# Optimising an antibody Fv against a DUF551 domain-containing protein from *Dorea*

Target, DUF551 domain-containing protein: MDKTYAPIENKSQEKIKVESIDIVVTGPKEKPYYAIKYRKVGSNDDCIGYGSYTLEYVLEWKEQCFELIEQENNDFGKWIPCSERLPKDRQIVVADIECGIEDRMCIFAYFKIVDHMEHWINANTGFPVLANVVQWTPLPELYREEQ

Starting design, an antibody Fv with heavy chain (HC) and light chain (LC), each numbered sequentially: VH: EVKLHQSGAELVNPGASVKISCKAPGYSFDDILMEWVKQRPGHGLEWIGEINTELGRTNYNEKFKDKATFTADTSSNTAYMQLSSLTSDDSAVYYCAKFLLSYWGQGTTVTVSS VL: DIELTQSPSSMYASLGERVTITCKASQDYSYRINWFQQKPGKSPKTLIYHTNKLMDGVPSRFSGSGSGQDYSLIISSLEFEDMGIYYCLQLREYPYTFGGGTKLELK

The two are predicted to dock like this:
Amino acid sequence: MDKTYAPIENKSQEKIKVESIDIVVTGPKEKPYYAIKYRKVGSNDDCIGYGSYTLEYVLEWKEQCFELIEQENNDFGKWIPCSERLPKDRQIVVADIECGIEDRMCIFAYFKIVDHMEHWINANTGFPVLANVVQWTPLPELYREEQ
Amino acid sequence: EVKLHQSGAELVNPGASVKISCKAPGYSFDDILMEWVKQRPGHGLEWIGEINTELGRTNYNEKFKDKATFTADTSSNTAYMQLSSLTSDDSAVYYCAKFLLSYWGQGTTVTVSS
Amino acid sequence: DIELTQSPSSMYASLGERVTITCKASQDYSYRINWFQQKPGKSPKTLIYHTNKLMDGVPSRFSGSGSGQDYSLIISSLEFEDMGIYYCLQLREYPYTFGGGTKLELK
């Protein structure tokens, strides 16, 4: 009768304000589990929130329940292993890909889920990244003048 | 699950062209990649190429770049492959397949008469 | 082009037997390998993607493994419905290429 991933019906209109929020991947590589890891504004501790084997459900929950309060600029220049954390939805990043033994290169890419399958997409070509994506780093925020 | 529906069998003359359609379900347009594959008895399977249906960008196997042309109509969620200058070597079953060959169409048999 | 060599090209096996089909790549890359089954007169059905991940609805008796140049499809306990031709496919380097196939028949 009930859905296995019911919407956030018991939340009024308030989202949880956080200073950081990420989707983390745990479990074996062949059966990854996706969970929301966040830190509330003013907290020193990270929390683990909603998780699922289906990333799309986790993304929906994240969008509906959390508001990121931008304070630190980013992890620019810091490599983040894909096993530790994935980029935000539609975030273009520099991806470090494994072309072969001792053969690595960097490309612009973003991460998405298609029909419950994980994919990295080459941001320049629009085609799937065929090599293994090992780690990624965010791009710096672009400066924009107020209009 | 995912149902790709291809157009029906074609019997065509040498030198002619044929256009095969492949219709995807109307949901999930983030699933924008269509692959094309040729199968002949005794010759195995050959990847012809792929199209990003949103951007219209194509990647062709070099072997087929002068034989196959991909197009797509995003309003109908239909991809097309046109085969030109047909010869008996083009007689085969042609498949469309979704994103990285995860789900396959039922196939379209093309027979080039002699 | 990357050449995939499947072994064996054909085999007979008994119900309940563990079956292993191998796929060897011509170059030492970090491959993304799919495995699919094709029965006579039917379109292919993908069983394994990303080397070791099962497609939805595929029985758990199927598994995939491998790295470097050497990849395997394993059927832990053969069922009658598993007869057909099995192909590997590399999705690492253009053009995508297929193995020559392994025909699996009941002994």

Everything below, structures and binding effects alike, was computed from predicted models of the interface and not measured.

## 1. HC L33->Y, HC F99->Y, HC Y103->L

This round made three HC substitutions in the starting design. In CDR-H1, L33 packed against the target's F127 and P128. In CDR-H3, F99 lay against the target's V114, H119 and P128, while Y103 only grazed M117.

Annotation for the triple substitution: predicted affinity-reducing. The starting design remained the parent. None of the three new side chains was placed with confidence, so the contacts do not explain the loss or show which substitution caused it.

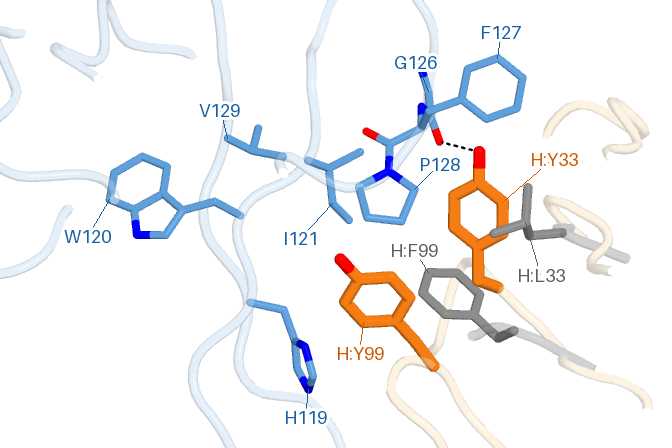
Close-up of HC F99->Y and L33->Y near target residues H119, F127 and P128, with old side chains in gray, new ones in orange and the target in blue. In every panel, a dashed line is a polar contact in that particular model; the text counts only contacts that most of the models share.

## 2. HC F99->N, LC Y49->W

F99 in CDR-H3 again started from its packing against the target's V114, H119 and P128. On the other chain, the framework residue Y49 packed against the target's M117.

The double variant showed improved predicted binding to the target, and both substitutions passed into the new parent. N99 was modelled with side-chain hydrogen bonds to the V114 backbone and to D115 and H119, while W49 covered both M117 and E118. HC D30 lost its backbone hydrogen bond to K112. A polar amide probably suited the charged and polar groups around D115 better than a plain ring did, although the share owed to W49 is unknown.

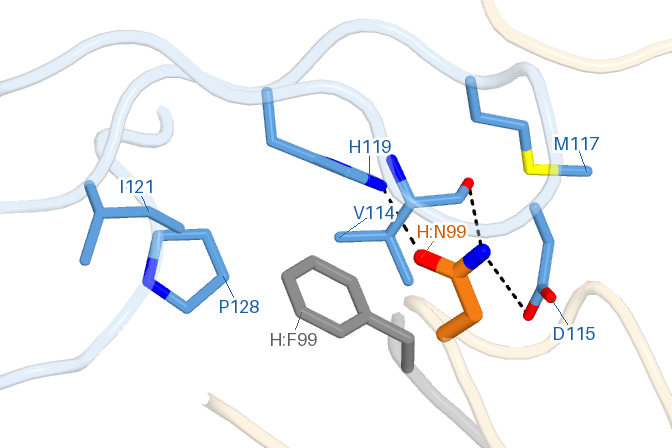
Close-up of HC F99->N near target residues V114, D115 and H119.

## 3. HC L33->Q, HC R57->F, HC L100->Y

L33 still packed against the target's F127 and P128. R57, in CDR-H2, hydrogen-bonded through its side chain to the backbone of N124 and T125 and also lay against F127. L100, in CDR-H3, packed against H119 and P128.

By prediction, this combination appeared to compromise binding severely, and the parent was kept. No new side chain had a reliable position. One likely factor is that phenylalanine cannot replace the hydrogen bonds of R57, but the three effects were not separated.

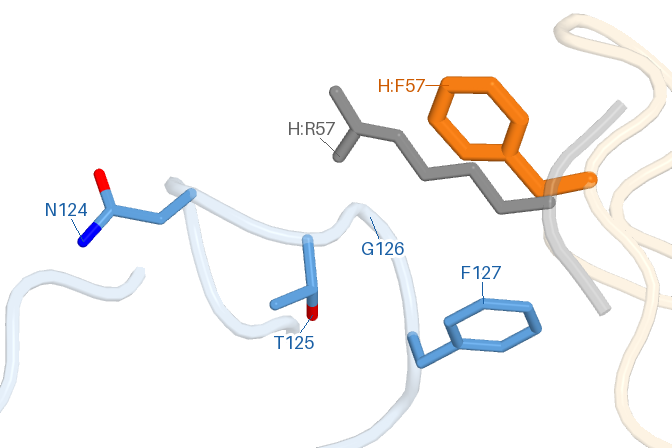
Close-up of HC R57->F near target residues N124, T125 and F127.

## 4. HC L33->V, HC L100->P, LC R92->W

The two HC leucines had the same contacts as in the previous round. In CDR-L3, R92 hydrogen-bonded to the backbone of the target's E98 and C99 and packed against A131.

Annotation for this set: predicted affinity-reducing, with no change of parent. V33 kept F127 but lost P128, and P100 made only slight contact with H119. W92 packed against E98, C99 and A131 without the hydrogen bonds. Elsewhere, HC R57 gained packing against T125 and HC N99 lost its packing against V114. The smaller HC side chains probably left the nonpolar patch less well covered, and the loss of the arginine's hydrogen bonds may have added to this.

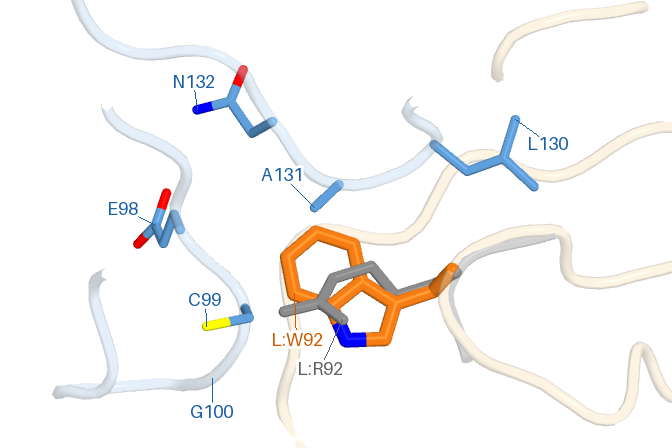
Close-up of LC R92->W near target residues E98, C99 and A131, with the old binder laid onto the new pose.

## 5. HC N99->I, HC S102->W

Both substitutions fell in CDR-H3. N99 held the hydrogen bonds to the target's V114 backbone, D115 and H119 described in round 2, and S102 packed against M117.

The double variant showed reduced predicted binding to the target, so the parent stood. Neither new side chain kept a steady contact. HC K98 lost its salt bridge with D115, and HC Y103 lost its packing there. The gains were a backbone hydrogen bond from HC L100 to H119 and packing of HC L101 against V114 and LC R32 against L130. The likely problem is that isoleucine has no side-chain group able to hydrogen-bond, though W102 may also have contributed.

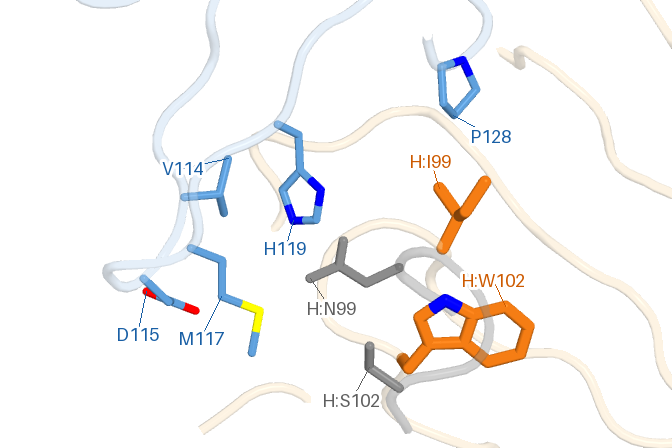
Close-up of HC N99->I and S102->W near target residues V114, D115, M117 and H119.

## 6. LC S30->D, LC R32->N

These CDR-L1 residues sat at the edge of the interface. S30 had slight contact with the target's E98 and N132, and R32 had slight contact with E118, H119, V129 and L130.

By prediction, the pair appeared to be neutral, and it was not carried forward. Neither D30 nor N32 held a steady contact with the target. The original contacts were so light that there was probably little to lose.

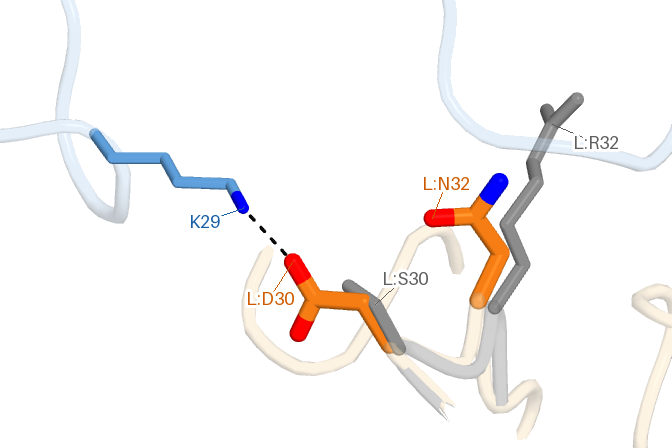
Close-up of LC R32->N and S30->D near target residue K29, with the old binder laid onto the new pose.

## 7. LC R32->T, LC Y94->F

R32 was tried again, this time together with Y94 in CDR-L3, which packed against the target's L130.

Annotation for the pair: predicted affinity-reducing; the parent stayed in place. T32 only grazed L130, and F94 had no steady contact at all. LC R92 also lost its hydrogen bond to the E98 backbone. The lost packing against L130 is the likelier cause, since R32 had contributed so little, but the pair was not split.

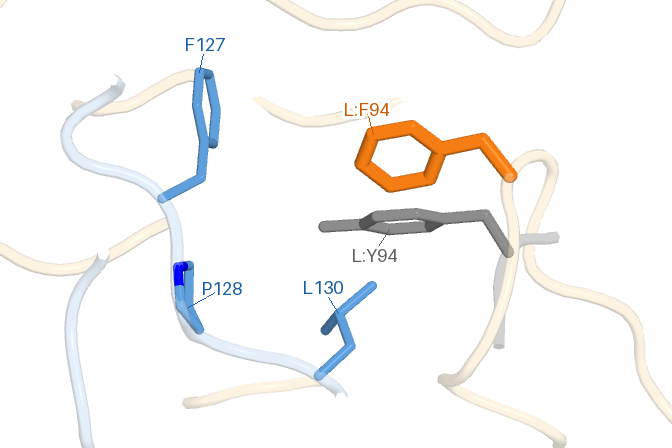
Close-up of LC Y94->F near target residues F127, P128 and L130.

## 8. HC N59->Y, LC Y96->W

N59, in CDR-H2, packed against the target's F127. Y96, in CDR-L3, packed against L130.

The double variant showed strongly reduced predicted binding to the target, and the parent was retained. Neither aromatic side chain was positioned with confidence. Both replacements are larger than the originals, so crowding is possible, but the contacts do not demonstrate it.

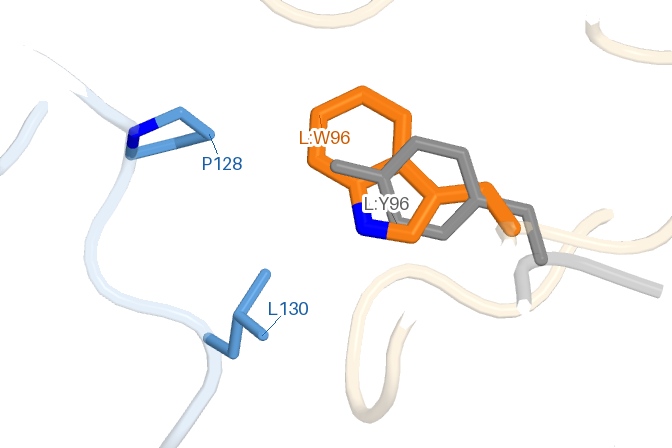
Close-up of LC Y96->W near target residues P128 and L130.

## 9. HC L100->M, LC L91->M

L100 packed against the target's H119 and P128, while L91 in CDR-L3 had only slight contact with L130.

By prediction, the two substitutions appeared to be neutral, and the parent went on without them. M100 and M91 reproduced the contacts of the leucines they replaced. Methionine is also nonpolar and similar in size, which probably explains the match.

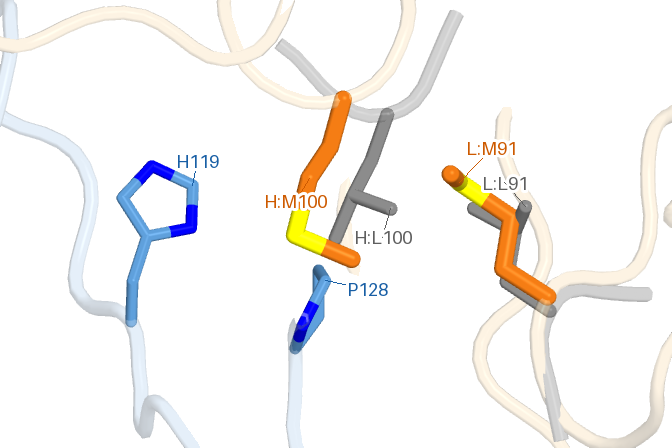
Close-up of HC L100->M and LC L91->M near target residues H119 and P128.

## 10. HC I32->Y, LC D56->Y

I32, in CDR-H1, had no steady contact with the target. D56, in CDR-L2, hydrogen-bonded to the target's H116.

Annotation for the pair: predicted affinity-enhancing, and both substitutions entered the new parent. Y32 packed against V114, H119, I121 and P128 and hydrogen-bonded to H119, whereas Y56 merely grazed H116. HC D30 regained its backbone hydrogen bond to K112, and HC E54 formed a salt bridge with the same lysine. Less favorably, HC D31 came close to the like-charged D115, and HC S102 lost its packing against M117. The new contacts point to Y32 as the probable source of the gain, since tyrosine offers both an aromatic ring and a polar hydroxyl.

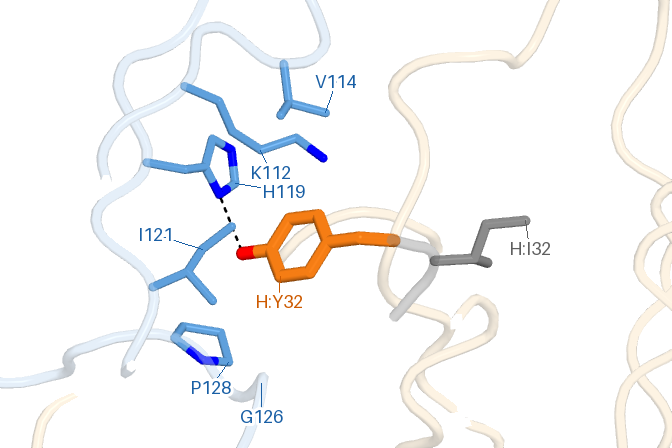
Close-up of HC I32->Y near target residues V114, H119, I121 and P128.

## 11. HC K98->H, LC R92->I

K98, in CDR-H3, formed a salt bridge with the target's D115. R92 hydrogen-bonded to the C99 backbone and packed against A131.

The double variant showed strongly reduced predicted binding to the target, leaving the parent unchanged. The binder's pose shifted. H98 had no steady contact, and I92 only grazed L130. HC D30 lost its salt bridge with R90 and its backbone hydrogen bond to K112, while HC N52 gained packing against F127. Both substitutions removed polar or charged interactions, which probably destabilized the original pose.

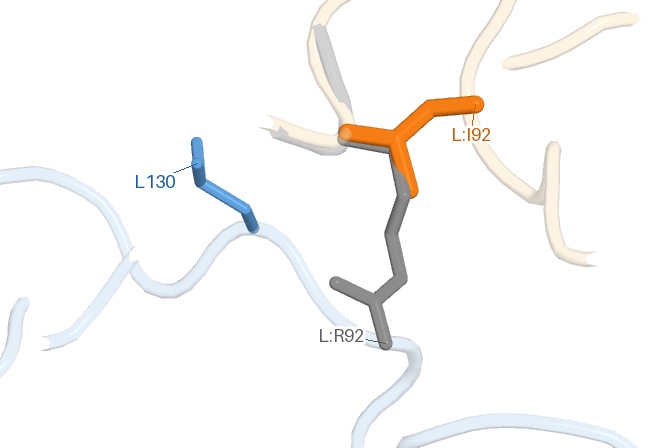
Close-up of LC R92->I near target residue L130, with the old binder laid onto the new pose.

## 12. HC L101->F, LC Y31->N, LC Y94->L

Neither L101 in CDR-H3 nor Y31 in CDR-L1 had a steady contact with the target. Y94 packed against L130.

By prediction, the triple substitution appeared to boost binding, and all three changes joined the new parent. L94 kept the packing against L130, while F101 and N31 still made no steady contact. HC S102 gained a hydrogen bond to D115, HC N99 packed against D115, and HC N52 packed against F127. In exchange, the HC E54 salt bridge with K112 disappeared, and HC L100 and LC W49 lost their packing against H119. Leucine probably suits its nonpolar neighbor L130, but the individual contributions remain unresolved.

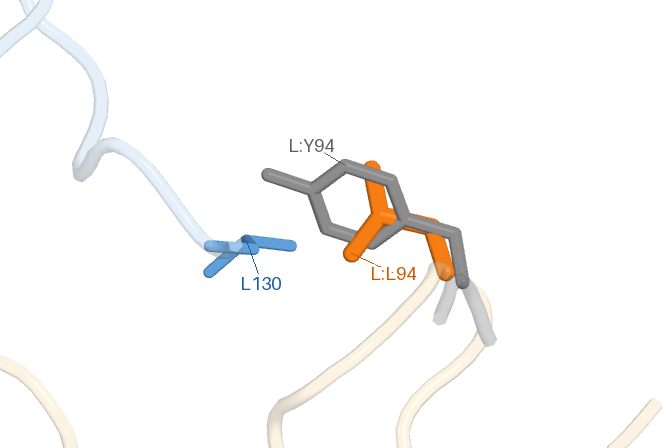
Close-up of LC Y94->L near target residue L130, with the old binder laid onto the new pose.

## 13. HC N99->F, HC S102->H, LC Y56->D

N99 packed against the target's V114 and D115 and hydrogen-bonded to D115. S102 also packed against and hydrogen-bonded to D115, and Y56 packed against H116.

Annotation for this set: predicted strongly affinity-reducing, so the parent was kept. F99 packed against V114 alone, H102 moved to M117, and D56 restored the hydrogen bond to H116. HC Y103 gained a hydrogen bond to D115, but HC D30 lost its packing against V114 and HC Y32 its packing against P128. The loss of two polar partners for D115 is the likely weakness.

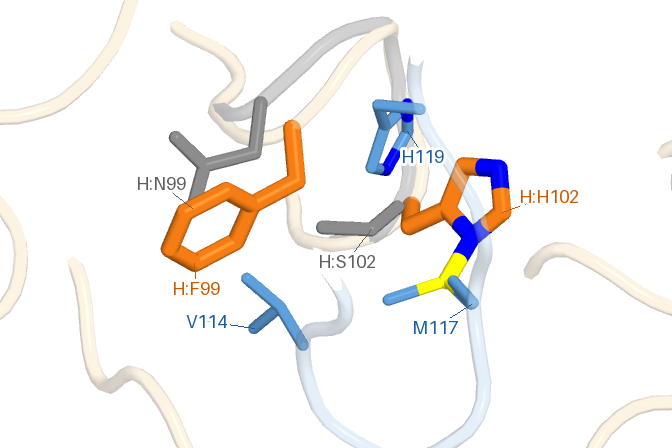
Close-up of HC N99->F and S102->H near target residues V114, M117 and H119, with the old binder laid onto the new pose.

## 14. HC N99->F, HC L100->P, LC R92->Q

N99 had the same D115 and V114 contacts as in the previous round. L100 packed against P128, and R92 hydrogen-bonded to the C99 backbone while packing against A131.

The triple variant showed strongly reduced predicted binding to the target, and the parent was unchanged. F99 packed against H119 and P128, P100 against M117 and H119, and Q92 only grazed L130 and A131. HC D30 lost both its backbone hydrogen bond to K112 and its packing against V114. Extra nonpolar contact probably did not make up for the lost hydrogen bonds.

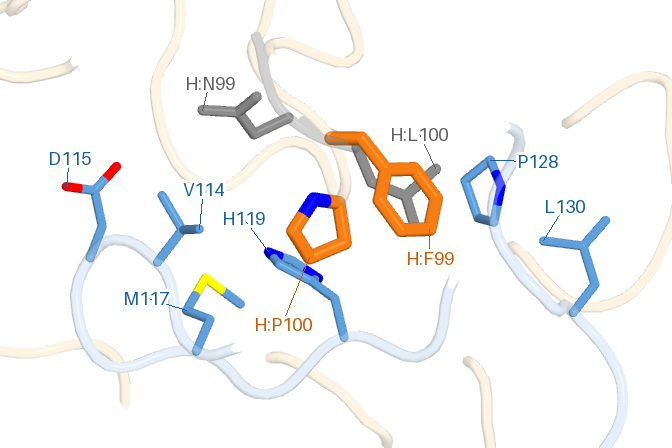
Close-up of HC N99->F and L100->P near target residues V114, D115, H119 and P128.

## 15. HC Y103->K, LC N31->H, LC Y96->F

Y103 packed against the target's D115, N31 had no steady contact, and Y96 packed against L130.

By prediction, the set appeared to be neutral and was not adopted. K103 and H31 made no steady contact, but F96 kept its packing against L130. LC R32 lost a hydrogen bond to N132. Phenylalanine retains the aromatic ring, which is probably what matters most beside L130.

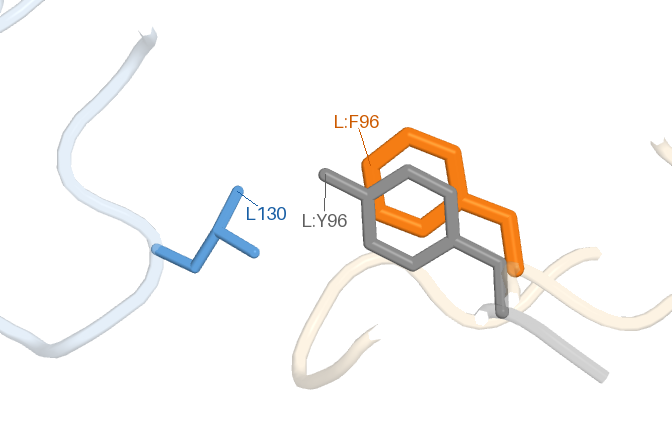
Close-up of LC Y96->F near target residue L130.

## Final design

The overall best was the parent established in round 12, with a confidently predicted interface and far better predicted binding than the starting design. It carries HC I32->Y, F99->N and L101->F, and LC Y31->N, Y49->W, D56->Y and Y94->L.

Final design: VH: EVKLHQSGAELVNPGASVKISCKAPGYSFDDYLMEWVKQRPGHGLEWIGEINTELGRTNYNEKFKDKATFTADTSSNTAYMQLSSLTSDDSAVYYCAKNLFSYWGQGTTVTVSS VL: DIELTQSPSSMYASLGERVTITCKASQDYSNRINWFQQKPGKSPKTLIWHTNKLMYGVPSRFSGSGSGQDYSLIISSLEFEDMGIYYCLQLRELPYTFGGGTKLELK

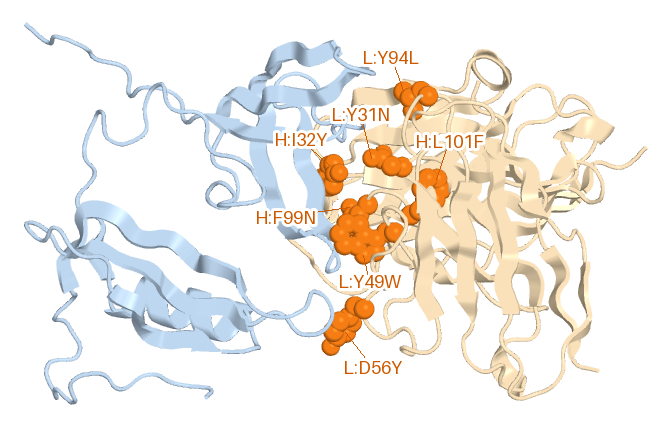
The whole final complex, with the target in pale blue, the binder in pale orange and the side chains that differ from the start as orange spheres.

## What this target wants from a binder

Around the target's D115, the predictions favor polar or positively charged HC side chains: K98 for a salt bridge, with N99 and S102 for hydrogen bonds. Every set that replaced N99 with isoleucine or phenylalanine was predicted to be worse, though never in isolation. Nearby, HC Y32 appears well suited to the mixed surface of V114, H119, I121 and P128.

The F127 and P128 patch favors compact nonpolar side chains. Leucine at HC 33 outlasted tyrosine, glutamine and valine, each tried in a group. At HC 100, leucine and methionine looked interchangeable, while both sets containing proline lost. HC R57 is best kept for its hydrogen bonds to the N124 and T125 backbone.

On the light chain, R92 should keep its hydrogen bond to the C99 backbone, since sets with tryptophan, isoleucine or glutamine there all fared worse. L130 favors leucine at LC 94 and tyrosine or phenylalanine at LC 96; tryptophan at 96 appeared only in a losing pair. W49 fits beside M117 and E118, and K53 pairs with E118, although K53 was never varied.

The main things to avoid are stripping polar groups from around D115 and trading away R92. The proximity of HC D31 to D115 is a possible liability that was never tested.